# Side-chain replacements in a minibinder for a BURP domain-containing protein

The target was a BURP domain-containing protein from *Nymphaea colorata*.

Target sequence: MFSIQPHSEHASLTSQTLADCEMPALKGEVKYCATSLESMIDFVVAELGSREIHTVVTSVVNKEEKVKARTYRVGDGGGKVISSKVVACHDVMFPYVVFYCHIFPGTRPYMVPLIADDGSQVNAIALCHFDTSKWNPGHASFQLLGVKPGTVPICHFIVKDLAWVPN

Starting binder sequence: MREEDFSIEPLEARLDDDARVVFLLVRRRRDGRILGFPSAPPEELRRPLDELRERLEDFFRRNGYRPDDFLI

Folding the sequences together gives this model.
């Protein structure tokens, strides 16, 4: 018989998910913890103002791969904005399927071409938050980068999260 | 710092006419998995990249990698 220990990584992540879902939204943020794909889509449709929506995902362009890439560079054209709005949904740890979805004012999704040293290309999706003025000053991004809320945009690649945009 | 080794590769990018940023492309060495980490404009990242790398390594050492720390 197996049981989850109170100190296990799974138990800790489950407790953090519950806390994140129960925390009040930041000013300007709209958030929702969806327990089904249908309720997630309902939230996204409401917040994007459109029933015509899709996800954007990081994708590999060159299918004739083989050699594992060691380094990347950004393609000459740089990143291109995908949409003026985006809803990000995070698959979070809980005893059943839960998605932490939210939208911030001033967040934009970009497609950023990454060119590997083996010649392959990854179309990486990044989210940029241009207004962080209402974020918690203790957020890891500020500590890691040595910046303050509301002073600079914070961008990051998305890997396994869902980014919903209007068609 | 324990069993997790990471590589950090700074990638400067122009994002249309909106911004210039330095992405910190963080990868877990054992499987090459790309992790999304925060970036900022180059002029705001005036510290050496080794200092930023040390901060990320120290953060991982103390806390482990937890994606929920970056629900953004």
């Amino acid at each position: 018989m197996f049981s989850i220990q109170p100190h296990s990584e799974h138990a800790s992540l489950t407790s953090q998910t519950l806390a994140d879902c129960e925390m009040p939204a930041l000013k300007g943020e709209v958030k929702y913890c969806a327990t089904s794909l249908e309720s997630m889509i309902d939230f996204v449709v409401a917040e994007l103002g459109s029933r015509e929506i899709h996800t954007v995902v990081t994708s590999v362009v060159n299918k004739e791969e083989k050699v594992k890439a060691r380094t990347y560079r950004v393609g000459d054209g740089g990143g291109k904005v995908i949409s003026s709005k985006v809803v990000a949904c995070h698959d979070v740890m809980f005893p059943y399927v839960v998605f932490y979805c939210h939208i911030f004012p001033g967040t934009r999704p970009y497609m950023v071409p990454l060119i590997a040293d083996d010649g392959s290309q990854v179309n990486a999706i990044a989210l940029c938050h241009f207004d962080t003025s209402k974020w918690n000053p203790g957020h890891a991004s500020f500590q890691l980068l040595g910046v303050k809320p509301g002073t600079v945009p914070i961008c990051h690649f998305i890997v396994k999260d869902l980014a919903w945009v209007p068609n | 710092m324990r069993e997790e080794d990471f590589s950090i590769e700074p990638l400067e990018a122009r994002l249309d006419d909106d911004a210039r940023v330095v992405f910190l492309l963080v990868r877990r060495r054992r499987d090459g998995r790309i992790l999304g980490f925060p970036s900022a404009p180059p002029e705001e990242l005036r510290r050496p990249l080794d200092e930023l790398r040390e901060r990320l390594e120290d953060f991982f050492r103390r806390n482990g990698y937890r994606p929920d720390d970056f629900l953004i």

All structures and outcomes described here are a model's predictions and have not been measured.

## Ala19Arg/Ser39Ala/Ile72Ser

With Ala19Arg/Ser39Ala/Ile72Ser introduced, predicted affinity fell sharply. Arg19 still touched the target's Phe130, but the binder shifted. Ala39 lost the hydrogen bonds Ser39 had made to the target's Cys155, and Ser72 left the site Ile72 had occupied against target residues His129, Trp135 and His139. Salt bridges to the target's Lys80 and Arg108 also disappeared. No single replacement could be blamed, and the parent sequence stayed.

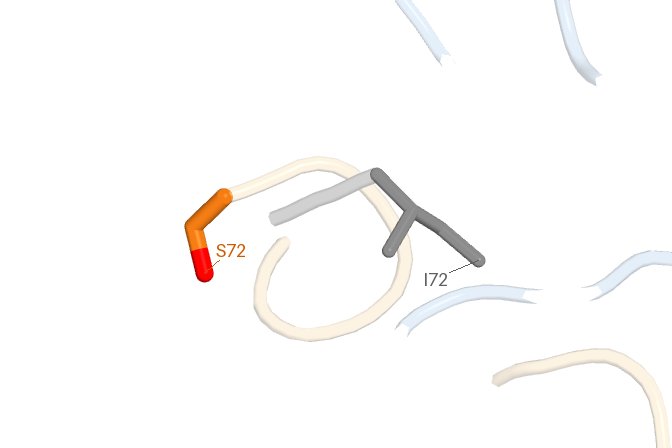
Ile72Ser, with the earlier binder overlaid on the new pose: the old side chain is gray and the new one orange, and no target residue (blue in these close-ups) is near enough to appear. Here and below, any dashes link polar atoms that lie close in one sampled model; the discussion ignores those that don't recur across predictions.

## Leu11Arg/Asp68Glu

Leu11Arg/Asp68Glu sent predicted binding far below that of the parent sequence. The model could not place this mutant reliably. Leu11 had rested against the target's Tyr72, whereas Asp68 had no lasting contact, so putting a charge into a hydrophobic contact seemed the likelier cause.

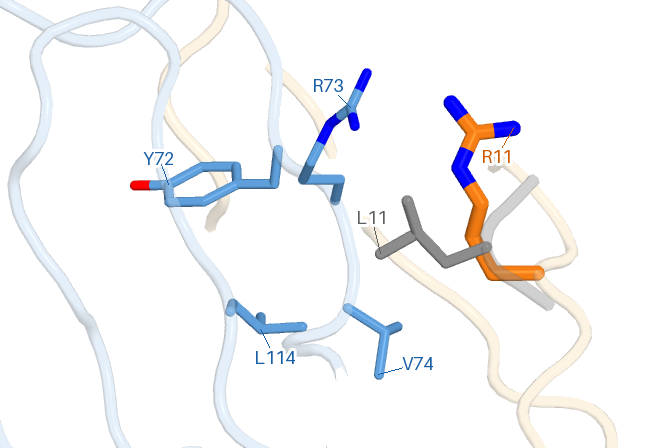
Leu11Arg, overlaid on the earlier pose, with target residues Tyr72, Arg73, Val74 and Leu114.

## Asp18Val/Leu24Met

In the model, Asp18Val/Leu24Met made the binder much less sticky toward the target. Its position became uncertain. Asp18 had formed a salt bridge with the target's Arg108 and a hydrogen bond with its Tyr110, and valine's side chain can do neither. That probably mattered more than replacing Leu24, which only grazed the target's Leu145.

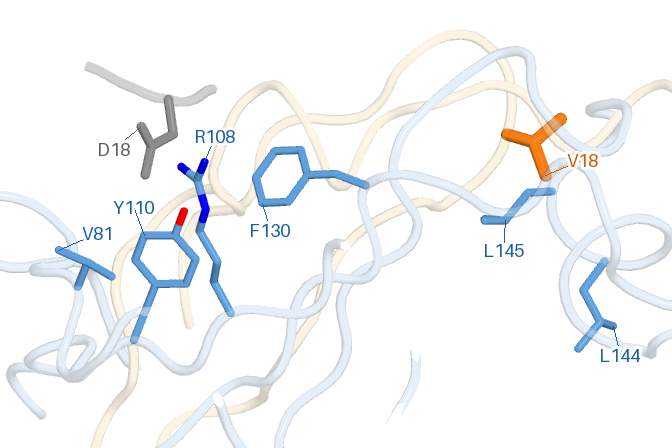
Asp18Val, overlaid on the earlier pose, with target residues including Arg108, Tyr110 and Phe130.

## Leu52Ile/Ile72Gln

Modeling suggested that, with Leu52Ile/Ile72Gln, the binder lost much of its affinity. No dependable pose emerged. Ile72 had lain against the target's His129, Trp135 and His139, while Leu52 only brushed its Leu144. Isoleucine's branching suits helices less well than leucine's, so the binder's first helix may have suffered, but the two effects could not be separated.

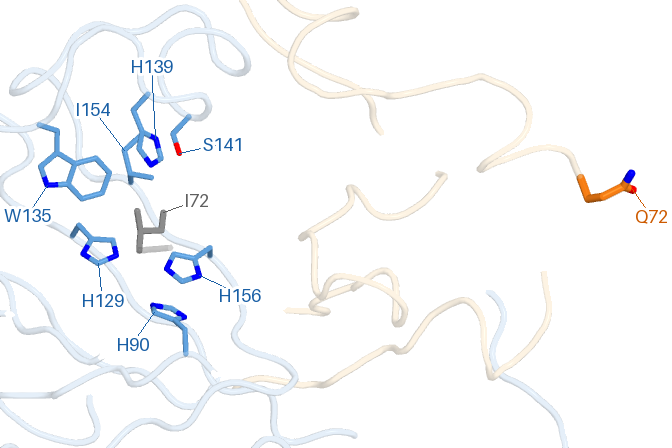
Ile72Gln, overlaid on the earlier pose, with target residues including His129, Trp135, His139 and His156.

## Arg33Lys/Ile72Val

Arg33Lys/Ile72Val was expected to weaken binding greatly. Arg33 had sat near a like charge, the target's Lys160. In the mutant, neither Lys33 nor Val72 held a contact, the binder shifted, and its Asp16 and Asp18 lost their salt bridges. The contacts did not explain why such conservative replacements had so broad an effect.

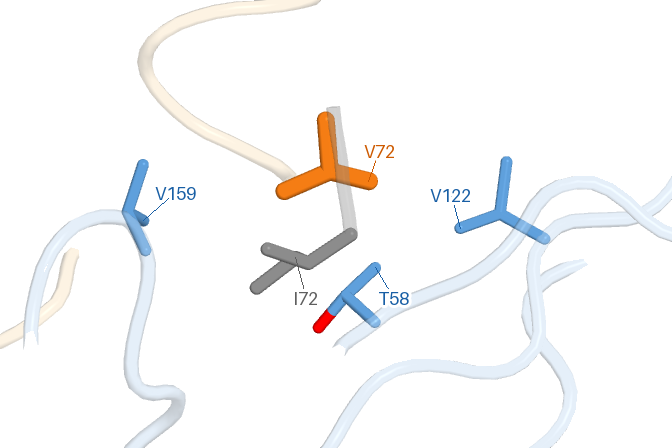
Ile72Val, with the earlier binder overlaid on the new pose, and target residues Thr58, Val122 and Val159.

## Asp16Ser/Ile34Pro

According to the prediction, the Asp16Ser/Ile34Pro mutant bound far worse than the parent sequence. It could not be docked with confidence. Asp16 had hydrogen-bonded to the backbone of the target's Gly79 and Val81 and paired with its Lys80, a salt bridge that serine cannot make. Ile34 had hardly met the target, though proline could have distorted its loop.

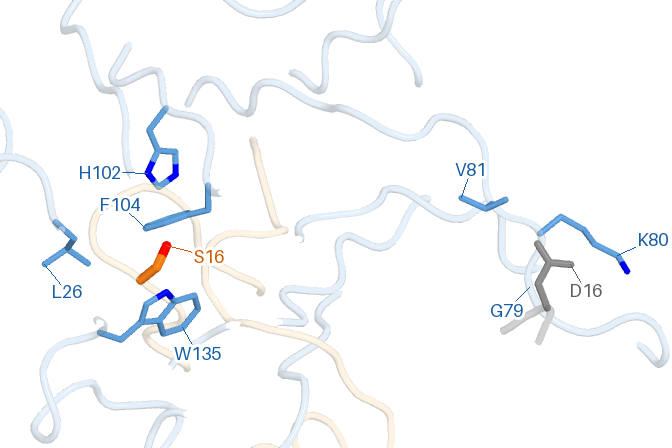
Asp16Ser, overlaid on the earlier pose, with target residues including Gly79, Lys80 and Val81.

## Glu9Gln/Ile72Gln

With Glu9Gln/Ile72Gln introduced, predicted affinity held about steady. Like Glu9, Gln9 lay against the target's Thr71 and Tyr72 and hydrogen-bonded to the Tyr72 backbone, so the charge appeared dispensable. Gln72 traded isoleucine's contacts for one with the target's His156. This tolerance suggested that Leu52Ile, alone or in combination, lay behind the earlier Leu52Ile/Ile72Gln loss. Neither replacement was carried forward.

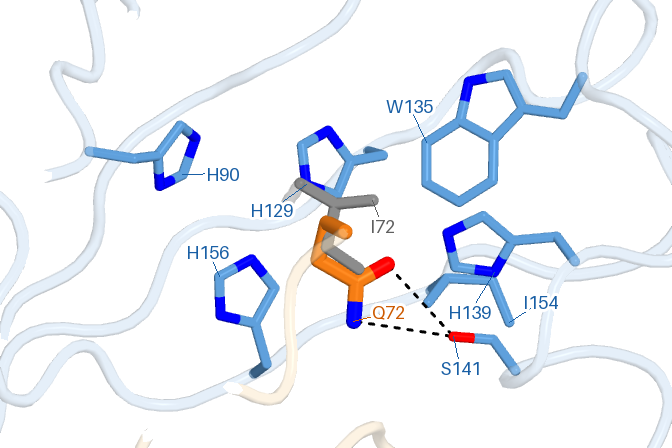
Ile72Gln with target residues including His129, Trp135, His139 and His156.

## Glu12Asp/Arg33Tyr

Glu12Asp/Arg33Tyr left predicted binding roughly level with the parent sequence. Binder position 12 skimmed the target's Val74 with either acid. Tyr33 removed the positive charge near the target's Lys160 and leaned on its Val159, a reasonable exchange that brought no evident benefit. The parent sequence was kept.

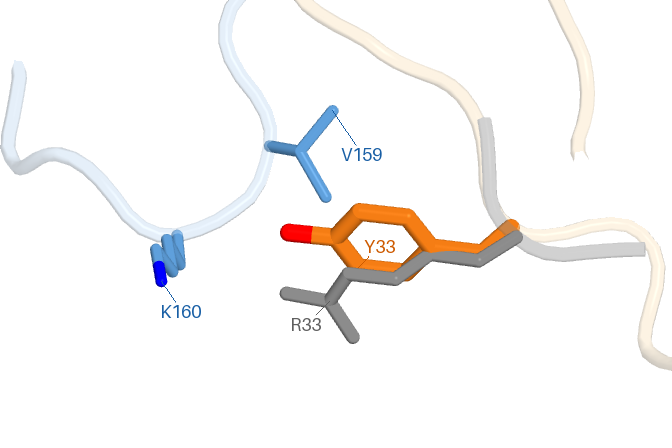
Arg33Tyr with target residues Val159 and Lys160.

## Glu9Gln/Val21Met/Arg27Gln

In the model, Glu9Gln/Val21Met/Arg27Gln made the binder stickier toward the target. Gln9 preserved its predecessor's contacts. Val21 had touched only the target's Cys155, while the longer, flexible Met21 also reached Pro153 and Ile154. Arg27 had hydrogen-bonded to the backbone of the target's Ala69; Gln27 bonded to that of Arg70 and settled against Ala69 and Tyr72.

The broader packing plausibly outweighed the loss of a contact from the binder's Phe23 to the target's Val112 and of a hydrogen bond from Ser39. This mutant became the parent sequence.

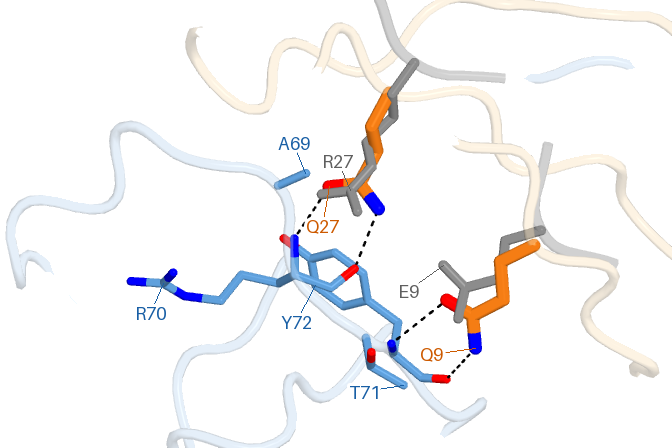
Glu9Gln and Arg27Gln with target residues Ala69, Arg70, Thr71 and Tyr72.

## Phe23Ile/Asn63Gln

Modeling suggested that Phe23Ile/Asn63Gln cost the binder affinity. Phe23 had spanned the target's Ala126, Cys155 and Phe157, and the smaller Ile23 no longer reached Ala126. The binder's Leu11 also lost the target's Tyr72, and new contacts from Ser39 and Leu71 did not compensate. Position 63 stayed off the interface, so the missing aromatic ring was the likelier cause.

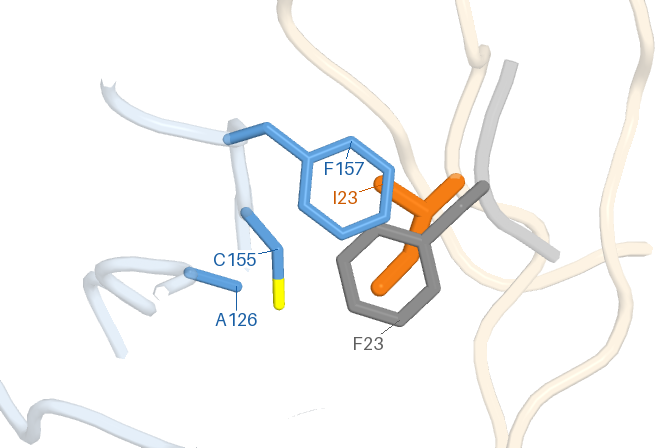
Phe23Ile with target residues Ala126, Cys155 and Phe157.

## Phe37Ala/Ile72Ser

Phe37Ala/Ile72Ser was expected to strengthen binding. Phe37 had leaned on the target's Leu144, whereas Ala37 lay against its Phe157 and formed a backbone-to-backbone hydrogen bond with it. The binder's Ser39 regained a hydrogen bond to the target's Cys155, and Leu52 reached its Leu145.

Removing the ring may have let the backbones pair more closely. Ile72 was only loosely engaged in this parent sequence, and Ser72 had no stable contact. Both replacements were carried forward.

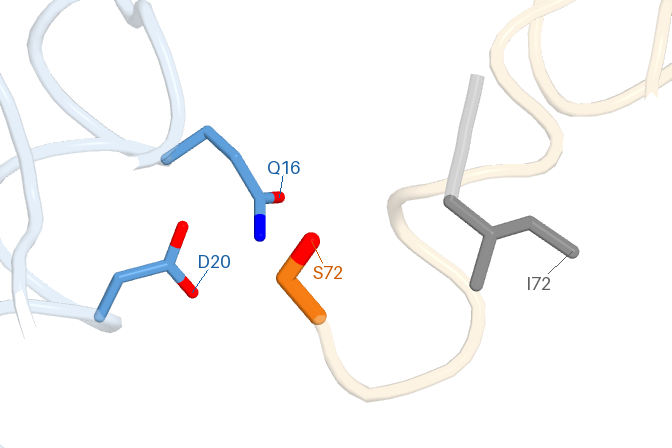
Ile72Ser, with the earlier binder overlaid on the new pose, and target residues Gln16 and Asp20.

## Gln9Asn/Leu11Lys/Phe70Tyr

According to the prediction, the Gln9Asn/Leu11Lys/Phe70Tyr mutant bound much worse than the parent sequence. Its placement was unreliable. Gln9 and Leu11 had both contacted the target's Tyr72; one was now shorter and the other charged. Phe70 had only skirted target residues His139 to Ser141 and Leu144. The result echoed Leu11Arg, although neither mutant isolated position 11.

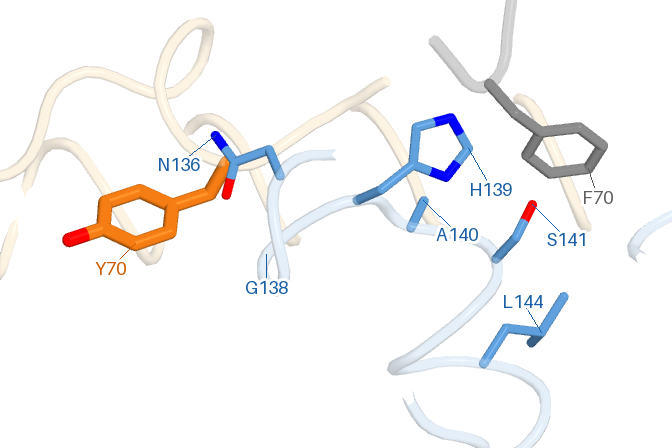
Phe70Tyr, overlaid on the earlier pose, with target residues including His139, Ala140, Ser141 and Leu144.

## Met21Tyr/Leu52Ser/Asp69Asn

With Met21Tyr/Leu52Ser/Asp69Asn introduced, predicted affinity dropped steeply. Tyr21 touched the target's Pro153 instead of Cys155, Ser52 gave up leucine's contact with the target's Leu145, and Asn69 lost a faint one with its His90. The binder's Asp16 and Asp18 also lost their salt bridges. A rigid ring at 21 or a small polar residue at 52 could have unsettled the fit.

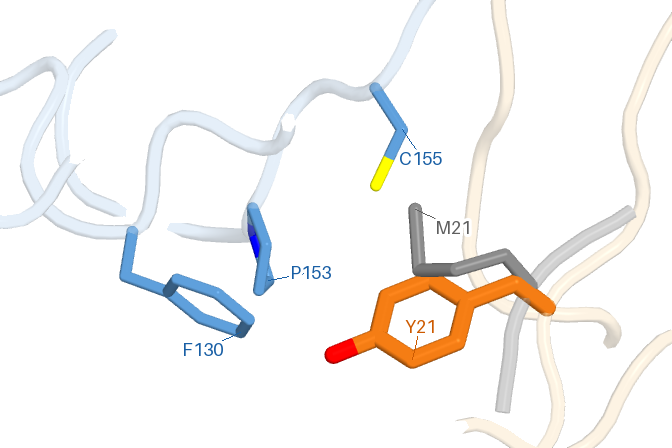
Met21Tyr with target residues Phe130, Pro153 and Cys155.

## Leu25Tyr/Ile34Tyr

Leu25Tyr/Ile34Tyr put predicted binding far beneath that of the parent sequence. The model found no trustworthy arrangement. Leu25 had fitted against the target's Tyr72 and Phe157, and Ile34 against its Val122. Tyrosine's extra bulk and hydroxyl may have been hard to accommodate at either hydrophobic site.

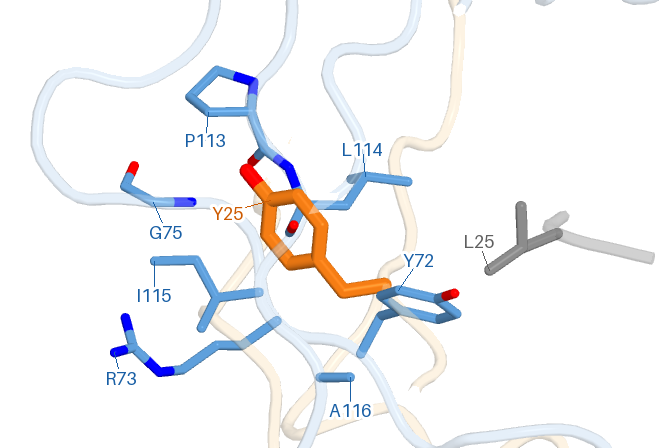
Leu25Tyr, overlaid on the earlier pose, with target residues including Tyr72, Pro113 and Leu114.

## Pro38Phe/Leu71Thr

In the model, Pro38Phe/Leu71Thr made the binder less sticky toward the target. Pro38 had rested on the target's Leu144, but Phe38 only brushed its Cys155 and His156. Thr71 gained a contact with His156 where Leu71 had none, while the binder's Leu45 lost the target's Leu145. Weaker coverage of the target's Leu144/Leu145 patch may explain the decline.

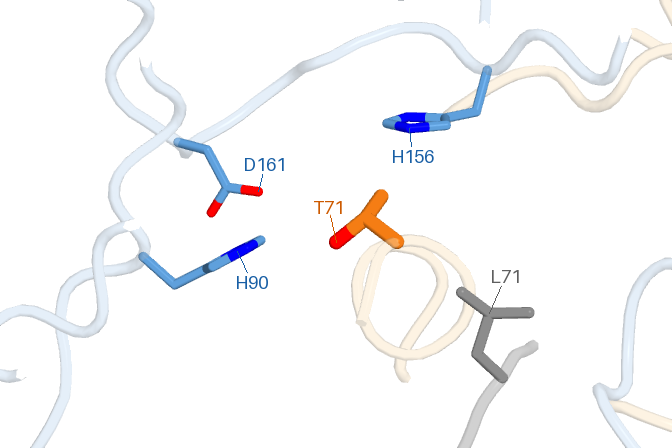
Leu71Thr, with the earlier binder overlaid on the new pose, and target residues His90, His156 and Asp161.

## Ser39Ala/Asp69Arg

Modeling suggested that, with Ser39Ala/Asp69Arg, the binder gained affinity. Ala39 gave up serine's extra hydrogen bond but kept its backbone pairing and packing with the target's Cys155, so Ser39Ala did not inevitably cause the disruption seen in the first mutant.

Asp69 had scarcely reached the target's His90. The longer, positive Arg69 lay along His90 and Val92 and formed a salt bridge with the target's Asp20. Nearby, the binder's Tyr65, Asp68 and Leu71 gained hydrogen bonds to the target's Lys160, Asp161 and Ser141, respectively. Anchoring this end of the binder probably drove the gain, and the mutant became the parent sequence.

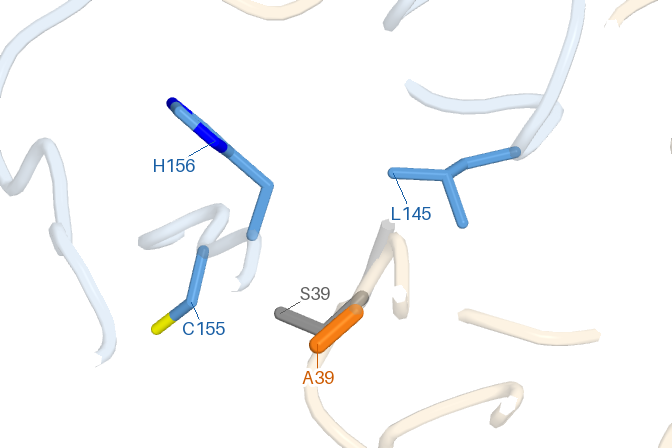
Ser39Ala with target residues Leu145, Cys155 and His156.

## Leu15Ala/Arg28Ala

Leu15Ala/Arg28Ala was expected to weaken binding severely. The model could not settle on a pose. Leu15 had pressed against the target's Tyr110, a contact that alanine is probably too short to maintain. Arg28 had only grazed the target's Ala69, though it might have mattered to the binder's own structure.

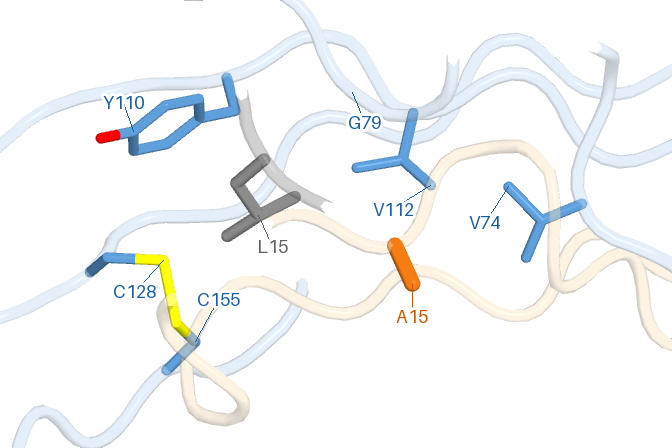
Leu15Ala, overlaid on the earlier pose, with target residues including Val74, Tyr110 and Val112.

## Arg28Val/Arg55Tyr

According to the prediction, the Arg28Val/Arg55Tyr mutant bound far worse than the parent sequence. It adopted a different pose. Arg55 had hydrogen-bonded to the backbone of the target's Gln143, while Tyr55 ended up against its Val92 and Met93, bonding to the Val92 backbone. Val28 had no lasting contact. Losing the Arg55 anchor was a plausible cause, but both mutants lacking Arg28 fared poorly, so that residue could not be dismissed.

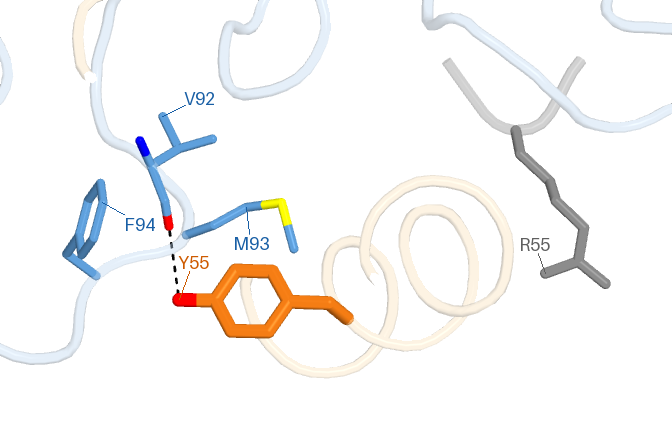
Arg55Tyr, with the earlier binder overlaid on the new pose, and target residues Val92, Met93 and Phe94.

## The final design

The best design carried Glu9Gln/Val21Met/Arg27Gln/Phe37Ala/Ser39Ala/Asp69Arg/Ile72Ser. It was predicted to bind far better than the starting binder, with a confidently modeled interface in which Ser72 now hydrogen-bonded to the target's His129 and His156.

Final binder sequence: MREEDFSIQPLEARLDDDARMVFLLVQRRRDGRILGAPAAPPEELRRPLDELRERLEDFFRRNGYRPDRFLS

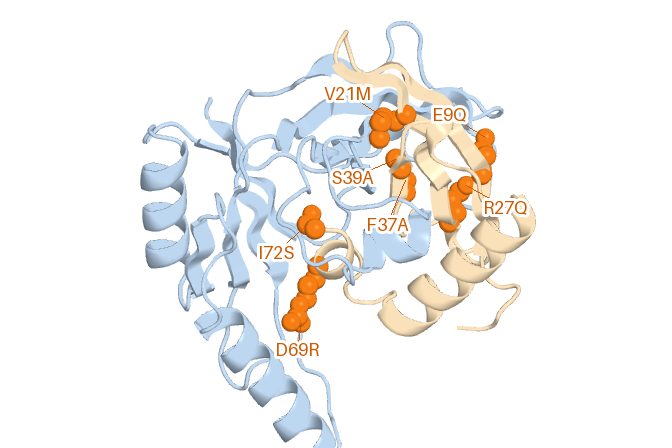
The final complex, with the target in pale blue, the binder in pale orange and the side chains that differ from the start as orange spheres.

## What the target wants from a binder

Because replacements came in groups, preferences at individual positions remain inferences.

The predictions favored a well-fitted hydrophobic core. Binder residues Leu11 and Leu25 met the target's Tyr72, and Leu15 met its Tyr110. Flexible Met21 covered the target's Pro153 to Cys155, and aromatic Phe23 spanned its Ala126, Cys155 and Phe157. Alanines at binder positions 37 and 39 suited the close approach to that same strand, while Pro38, Leu45, Leu56 and Phe59 covered the target's Leu144/Leu145 patch.

Around this core, the predictions favored complementary charges: the binder's Asp16, Asp18 and Arg69 paired with the target's Lys80, Arg108 and Asp20, respectively. Gln9, Gln27 and Arg55 supplied hydrogen bonds to the target's backbone. Binder positions 12, 33 and 72 tolerated change in some combinations.

The predictions argued against a positive charge at binder position 11, smaller side chains at 15 or 23, and removing the acids at 16 or 18. They also disfavored mutants with bulky rings at 21, 25, 34, 38 or 55, and those that replaced Arg28 or Leu52, even though these two residues contributed little direct contact.